A helical binder at this site faces a mixed chemical problem: it must cover nonpolar side chains, accommodate the charged groups beside them, and compensate any exposed backbone that it shields from water. The site belongs to 5-formyltetrahydrofolate cyclo-ligase from a Myxococcales bacterium, and spans a helix, neighbouring loops and part of a strand. The binder, a 90-residue minibinder, meets it with its second and third helices.

Target sequence: MDTEVFEESAMREEKQRLRRAQRDRRNGHHREYWLRVGRAITGRVARFLLGRPRLMVGVYNALPDEPVIAPLPHATAFPRVEGREIHFHECHQDRLRPGAFGIEEPPIGAPIVHPDVILVPGLAFAEDGSRLGRGQGFYDRYLATHETLSIGVVDEAGLLASVPREAHDARMDVIVTQDRVLDRKDTGI

Starting binder: GRERLLELLGEIQRIADALRNYPLSERQLERAWEAASGIHIAIEAVKEAAGGELDELVDEAFEEVVALLATINAGLREKDAERARREGRR

In silico complex, binder last:
């Protein structure tokens, strides 16, 4: 067995084990929890960005086990998935429309934009900026090809001591939970 | 506490009224953003001091100041769009 192939298999197994653990934990919460956590996170993100009124902020469309981000004071864009990529479309949260999977999405004619800042969902994060996503790589690919400030968003219990990270996995610039803001790089905002 | 939050809500309303009733310049909108940002910070301080006792009123105050900031932001973006249109005609 090639040592490199064996180590990659062990990494994938560890990530999958951690994903299952985090999904189980998150499924233990009612929607009211994610609304409350989301409001707290929204306030901290808004506070963090107050020095820059003109930023375009990419916001994710919350799954049932993700913090629900309330309206921000800044201009917003929301993602649509096409194949293996995400594209952000400028859209106010009030203009989101039901999508095929019950997840809201921007209207068809909403213009594609490249946000200055994006809120990045994930199952878990670590203080070093590592992120454990759901395994599809959408945000890792987006961040690899766009210059944008990344804010990882998770409830406090999803902030772990460490998260397995591969070389192609993006690191968050900032992490926000309902309890705190972790600014890894003094972003100056 | 409660008295301070009501004062902040009153100030939010006064700024919102000015935005509704007067065509503000870009500089005035920037100053309004700064003022509303200060209110946001003040609400945070009240929340911390109250230790959870005023959560409903605190949540209301945050919703109001965020809506105010969003209104100011829309005005700033309109000023930017107006400038871009003038420059694009050249």
């Amino acid at each position: 067995m090639d040592t490199e192939v064996f180590e990659e298999s062990a990494m994938r197994e560890e990530k999958q084990r951690l994903r299952r653990a985090q999904r189980d934990r998150r499924n233990g919460h009612h929607r009211e929890y994610w609304l409350r956590v989301g409001r707290a996170i929204t306030g901290r993100v808004a506070r963090f960005l107050l020095g820059r009124p003109r930023l375009m902020v990419g916001v994710y469309n919350a799954l049932p086990d993700e913090p629900v981000i309330a309206p921000l004071p800044h201009a917003t864009a929301f993602p649509r998935v096409e194949g293996r990529e995400i594209h952000f479309h400028e859209c106010h949260q009030d203009r989101l429309r039901p999508g095929a999977f019950g997840i809201e999405e921007p209207p068809i004619g909403a213009p594609i934009v490249h946000p200055d800042v994006i809120l990045v969902p994930g199952l878990a994060f670590a203080e070093d900026g590592s992120r454990l996503g759901r395994g599809q790589g959408f945000y890792d690919r987006y961040l690899a090809t766009h210059e944008t400030l990344s804010i990882g968003v998770v409830d406090e219990a999803g902030l772990l001591a460490s998260v397995p990270r591969e070389a192609h996995d993006a690191r968050m610039d900032v992490i926000v939970t309902q309890d705190r803001v972790l600014d890894r790089k003094d972003t100056g905002i | 506490g409660r008295e301070r939050l009501l004062e902040l809500l009153g100030e939010i309303q006064r700024i919102a009224d000015a935005l509704r009733n007067y065509p503000l310049s870009e500089r005035q909108l920037e100053r309004a953003w700064e003022a509303a940002s200060g209110i946001h910070i003040a609400i945070e301080a009240v929340k911390e001091a109250a230790g959870g006792e005023l959560d409903e009123l605190v949540d209301e105050a945050f919703e109001e100041v965020v809506a105010l900031l969003a209104t100011i932001n829309a005005g700033l973006r309109e000023k930017d769009a107006e400038r871009a249109r003038r420059e694009g005609r050249r």

All structures and binding outcomes here are computational estimates, and none has been measured. Each mutant is made from, and compared with, the best design so far, called the parent. Mutations are always in the binder, and target residues are identified as such.

## Mutant 1: Arg77→Phe

Arg77→Phe is predicted to bind worse than the starting design. On helix 3, Arg77 rests against target Ala75 and forms a salt bridge with target Glu90. Phenylalanine keeps the alanine contact and reaches target Arg54, but cannot pair with a carboxylate, and Leu69 also loses touch with target Leu50. The new ring contact apparently does not repay the lost charge pair.

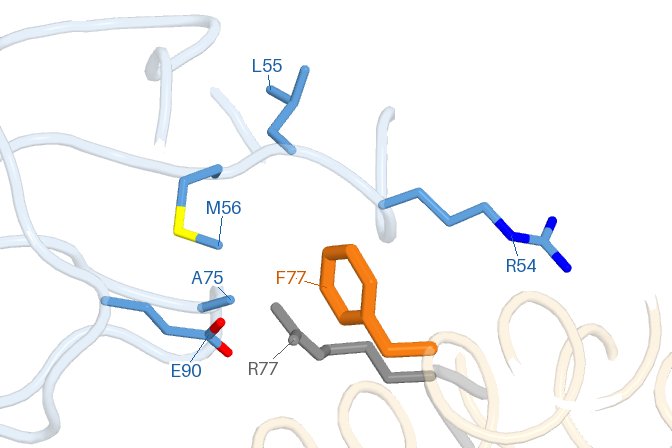
Arg77→Phe, with the old side chain in gray, the new one in orange, and target residues including Arg54, Ala75 and Glu90 in blue. Throughout, dashed lines are the polar contacts of just the one model drawn; the discussion ignores those that don't recur across predictions.

## Mutant 2: Glu26→Phe

With Glu26→Phe, predicted binding is far worse. Glu26, on helix 2, joins Glu30 and Asp80 in forming salt bridges to target Arg54. The phenyl ring still touches that arginine, which suggests that the position needs negative charge more than mere contact.

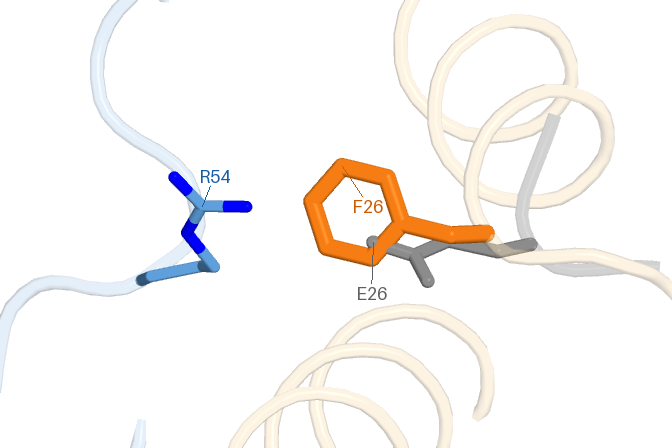
Glu26→Phe beside target Arg54.

## Mutant 3: Ile41→Ser

The Ile41→Ser mutant is predicted to bind worse. Isoleucine on helix 2 lies against target Arg47, whose long aliphatic stem can serve as a nonpolar surface. Serine is too short to maintain the contact, the likely cause of the loss. The binder's Arg83 also comes near the like charge of target Arg54.

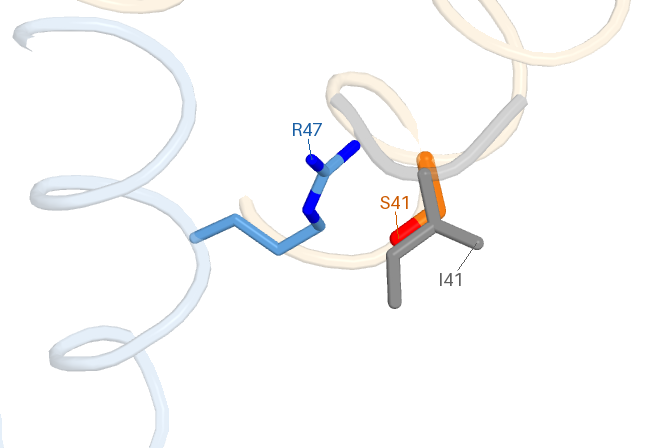
Ile41→Ser beside target Arg47.

## Mutant 4: Ser37→Phe

Ser37→Phe makes the predicted binding far worse. Both side chains touch target Leu50 from helix 2, and a phenyl ring might seem the better partner for leucine. Yet His40 now loses target Arg47, and Val66 loses target Leu72. The ring probably needs more room than is available and displaces its neighbours.

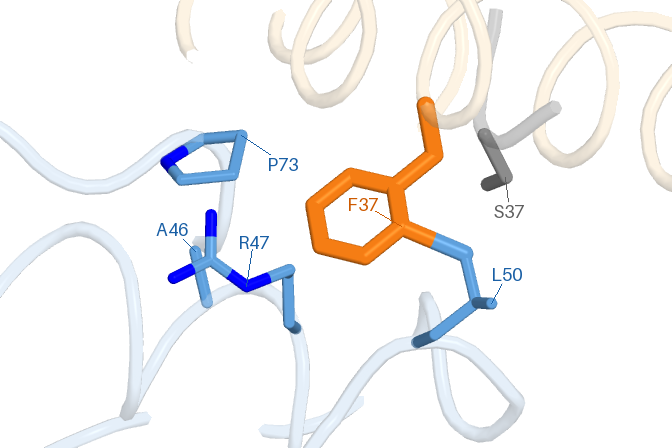
Ser37→Phe among target Ala46, Arg47, Leu50 and Pro73.

## Mutant 5: Glu44→Leu + Asp80→Ile

Together, Glu44→Leu + Asp80→Ile are predicted to bind far worse. In the parent, Glu44 on helix 2 pairs with target Arg47, and Asp80 on helix 3 pairs with target Arg54. Neither hydrocarbon can form such a salt bridge, and the mutant yields no reliable model of the complex. Lost charge pairing is a plausible cause, but the blame cannot be divided between the mutations.

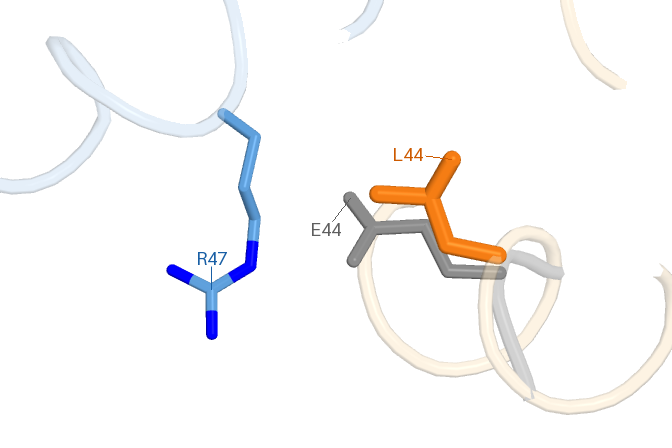
Glu44→Leu near target Arg47, with the mutant laid onto the parent's pose.

## Mutant 6: Ser37→Ala + Ala45→Glu

Ser37→Ala + Ala45→Glu leaves predicted binding about the same. Alanine preserves the contact with target Leu50, while position 45, also on helix 2, makes no lasting target contact in either form. His40 slips from target Arg47 and Leu69 from target Leu50, without evident net cost. Small size may matter more at position 37 than the hydroxyl does. The parent is retained.

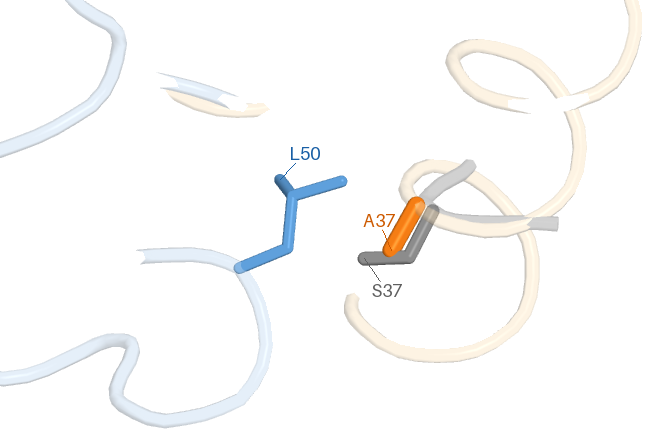
Ser37→Ala beside target Leu50.

## Mutant 7: Ser37→Met

Ser37→Met is predicted to bind far worse. Where serine sits against target Leu50, methionine gives no dependable bound arrangement, so its contacts cannot be read. Taken with the phenylalanine and alanine results, this points to a space too tight even for a flexible long side chain.

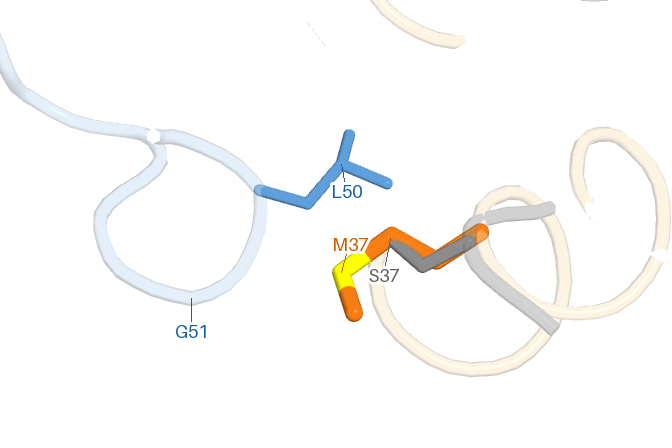
Ser37→Met near target Leu50 and Gly51.

## Mutant 8: Asn73→Gln

The Asn73→Gln mutant is predicted to bind better. On helix 3, asparagine touches target His74 and hydrogen-bonds to the backbone of target Pro53. Glutamine keeps these interactions and adds backbone hydrogen bonds to target Leu55 and Ala75. Its extra methylene appears to let the amide bridge two stretches of loop.

That gain seems to outweigh the approach of Arg83 to target Arg54 and the loss of contacts from Trp33, His40 and Leu69 to target Pro73, Arg47 and Leu50, respectively. This mutant becomes the parent.

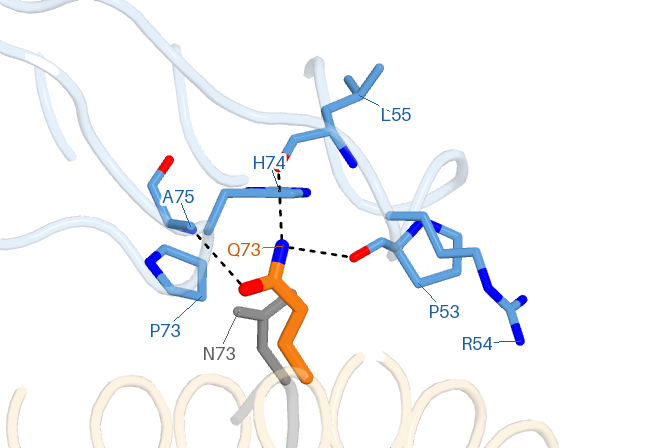
Asn73→Gln among target Pro53, Leu55, His74 and Ala75.

## Mutant 9: Gln28→Glu

For Gln28→Glu, predicted binding is essentially unchanged. Neither residue at this helix 2 position makes steady contact with the target, so the added charge has no partner there. The mutation is not kept.

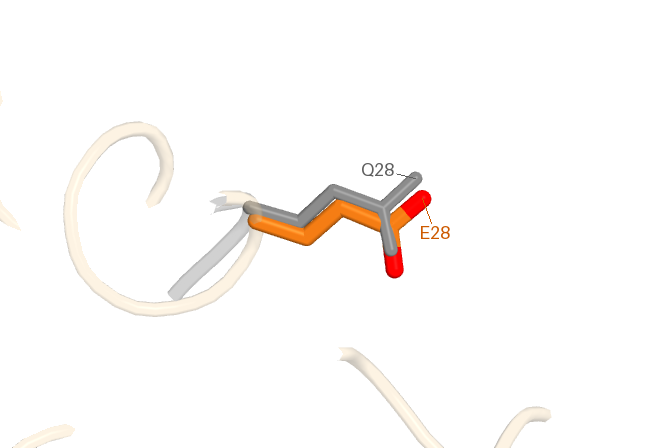
Gln28→Glu, with no target residue close enough to be drawn.

## Mutant 10: Trp33→Tyr + Ile41→Trp

The combination Trp33→Tyr + Ile41→Trp is predicted to bind far worse. Trp33, on helix 2, covers target Leu50, Pro53 and His74 and hydrogen-bonds to the backbone of that leucine, while Ile41 meets target Arg47. The mutant cannot be placed on the target with confidence. Tyrosine may fail to reproduce the indole's geometry, tryptophan may crowd position 41, or both.

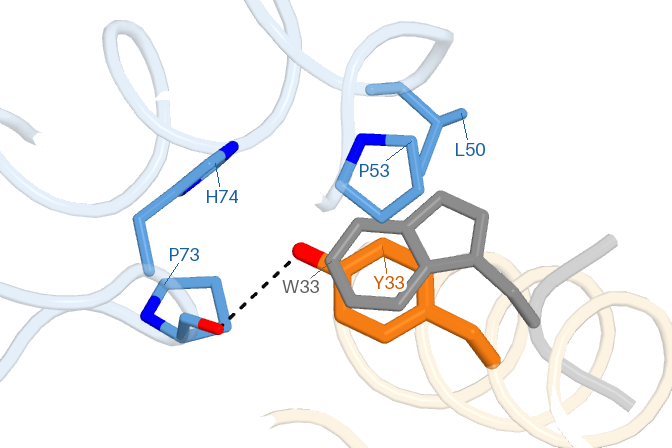
Trp33→Tyr near target Leu50, Pro53, Pro73 and His74.

## Mutant 11: Val66→Trp

Val66→Trp is predicted to bind better. From helix 3, valine touches only target Leu72 and Pro73. Tryptophan gives up the leucine, keeps the proline and extends to Thr42, Gly43 and Ala46 on the target helix, where small side chains plausibly leave room for a flat ring. His40 regains target Arg47 and Asp59 forms a salt bridge with target Arg39, although Leu76 loses target Pro53. The new parent carries Trp66 and Gln73.

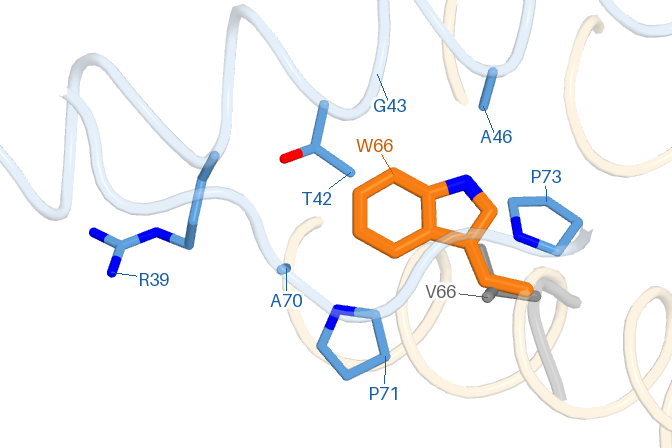
Val66→Trp near target Arg39, Thr42, Gly43, Ala46 and Pro73.

## Mutant 12: His40→Phe

In this parent, His40→Phe is predicted to bind worse. Histidine on helix 2 contacts target Gly43, Arg47 and Leu50, whereas phenylalanine reaches only the last two. Trp66 picks up target Leu72 and a backbone hydrogen bond to target Pro71, and Leu76 recovers target Pro53, but the salt bridge from Asp59 to target Arg39 disappears. The rearrangement suggests that Phe40 and Trp66 interfere with each other.

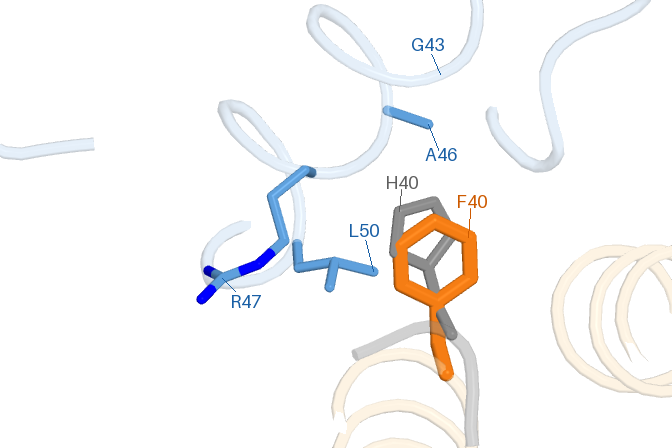
His40→Phe beside target Gly43, Ala46, Arg47 and Leu50.

## Mutant 13: His40→Phe + Trp66→Val

His40→Phe + Trp66→Val is predicted to bind better than the parent. Valine returns to target Leu72 and Pro73, and Phe40 now spreads across target Gly43, Ala46, Arg47 and Leu50. The Asp59 salt bridge is again absent, so its loss alone is unlikely to explain mutant 12.

Phenylalanine at position 40 is thus favorable with Val66 but unfavorable with Trp66. Both rings can cover target Gly43 and Ala46, and they probably compete for that patch. The parent now has Phe40, Val66 and Gln73.

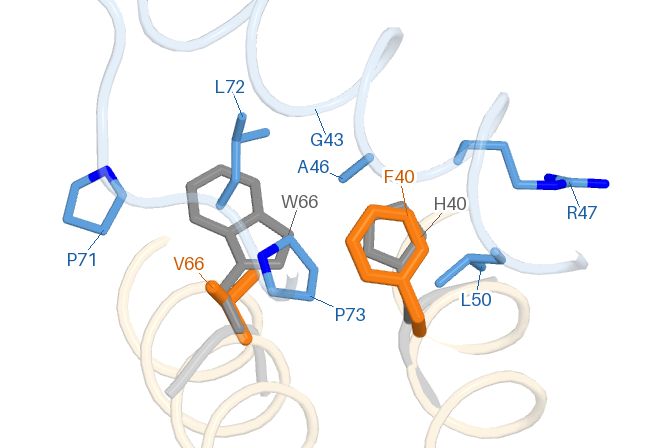
His40→Phe + Trp66→Val near target Gly43, Ala46, Arg47, Leu50, Leu72 and Pro73.

## Mutant 14: Leu76→Ala

Predicted binding is worse with Leu76→Ala. Leucine on helix 3 lies along target Arg54, which alanine only grazes. Glu30 loses its salt bridge to that arginine, and Gln73, though gaining contact with target Ala75, loses its hydrogen bonds to target Pro53 and Leu55. Leucine may therefore support the polar interactions around it.

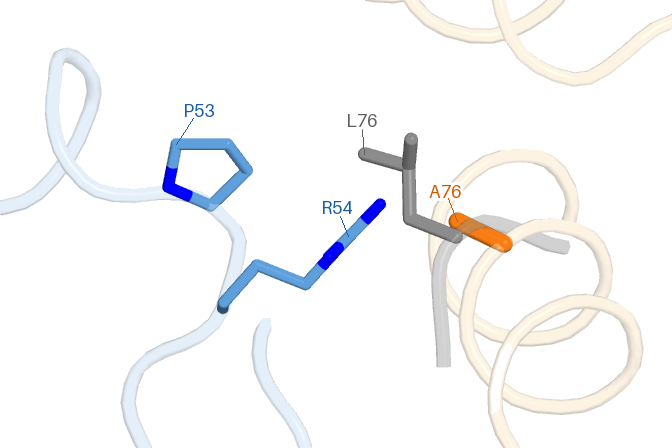
Leu76→Ala beside target Pro53 and Arg54.

## Mutant 15: Leu69→Glu

Leu69→Glu is predicted to bind far worse. The parent's leucine, on helix 3, sits against target Pro73, and the mutant produces no trustworthy complex. A carboxylate in this nonpolar setting would presumably have to shed water without gaining a countercharge.

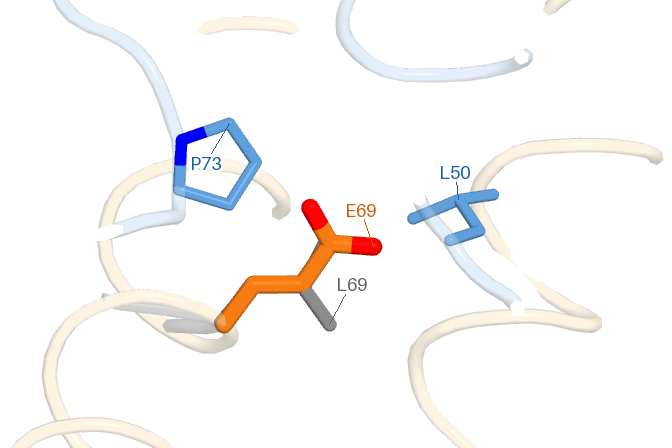
Leu69→Glu near target Leu50 and Pro73, with the mutant laid onto the parent's pose.

## Mutant 16: Phe40→Leu + Leu76→Gln

The Phe40→Leu + Leu76→Gln mutant is predicted to bind worse. Leu40 keeps target Arg47 and Leu50 but uncovers target Gly43 and Ala46, while Gln76 only brushes target Pro53 and Arg54. Glu26, Glu30 and Glu44 all lose their salt bridges. New contacts from Ile41, Asp59 and Phe62 to target Leu50, Arg39 and Thr42, respectively, apparently fail to compensate. Either mutation could be responsible.

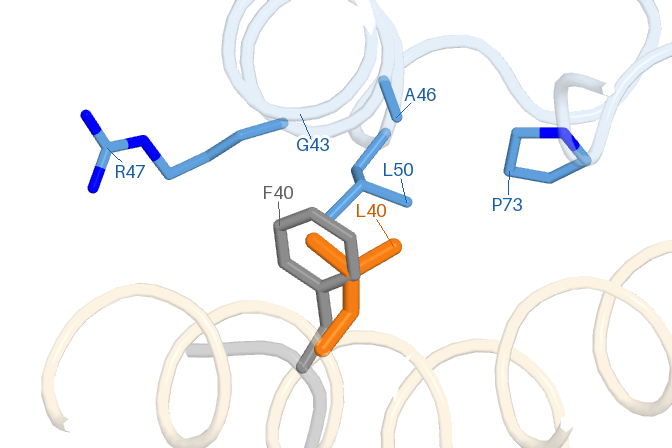
Phe40→Leu near target Gly43, Ala46, Arg47, Leu50 and Pro73.

## Mutant 17: Leu69→His

With Leu69→His, the design is predicted to bind worse. Histidine retains target Pro73 and adds target Leu50, but Trp33 no longer lies against that leucine, and Arg77 loses target Ala75. A polar ring seems less disruptive here than glutamate, yet still a poorer fit than leucine.

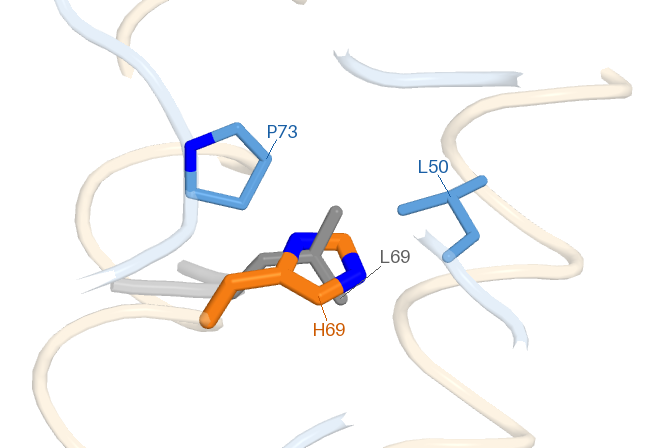
Leu69→His beside target Leu50 and Pro73.

## Mutant 18: Trp33→Phe + Val66→Met

For Trp33→Phe + Val66→Met, the prediction is far worse binding. Phenylalanine lacks the indole NH and loses the backbone hydrogen bond to target Leu50, keeping only the contact with target Pro53. Methionine retains target Pro73 and exchanges target Leu72 for Ala46. Ile41 gains target Leu50 and Gln73 moves against target Pro53, but the glutamine's hydrogen bonds to target Leu55 and Ala75 are lost. Removing tryptophan is a likely cause, although it is never tested alone.

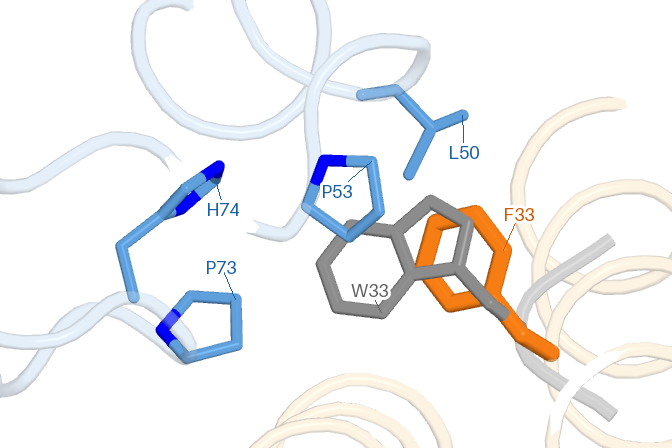
Trp33→Phe near target Leu50, Pro53, Pro73 and His74.

## The resulting design

The best design overall is mutant 13, which differs from the start only by His40→Phe + Asn73→Gln. It is predicted to bind far better than the starting design, and its interface is modelled with confidence.

Final binder: GRERLLELLGEIQRIADALRNYPLSERQLERAWEAASGIFIAIEAVKEAAGGELDELVDEAFEEVVALLATIQAGLREKDAERARREGRR

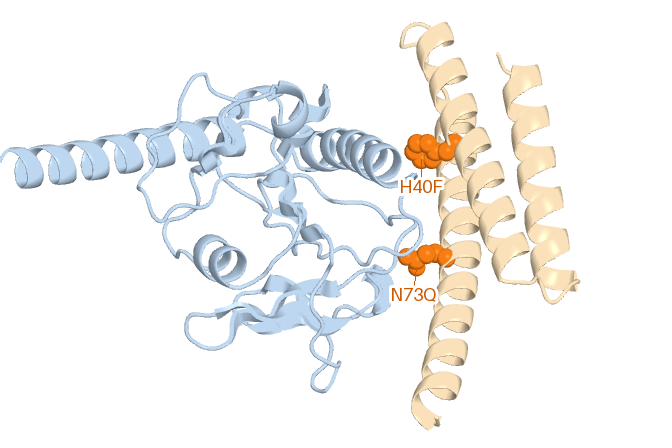
The final complex, with the target in pale blue, the binder in pale orange, and the side chains that differ from the start as orange spheres.

## What this target wants

The predictions favor a nonpolar centre around target Leu50 and Pro73, with Trp33, a small residue at position 37 and Leu69. One aromatic ring should cover target Gly43 and Ala46, preferably Phe40 with valine at position 66. Glutamine at position 73 supplies an amide long enough to link the backbones of the target's loops.

Around this centre, they favor matched charges: Glu26, Glu30 and Asp80 for target Arg54, Glu44 for target Arg47, and Arg77 for target Glu90. Ile41 and Leu76 provide hydrocarbon contact with the target arginines. The changes to avoid are bulk at position 37, polarity at 69, short side chains at 41 and 76, Phe40 together with Trp66, and the exchange of a salt bridge for a nonpolar contact.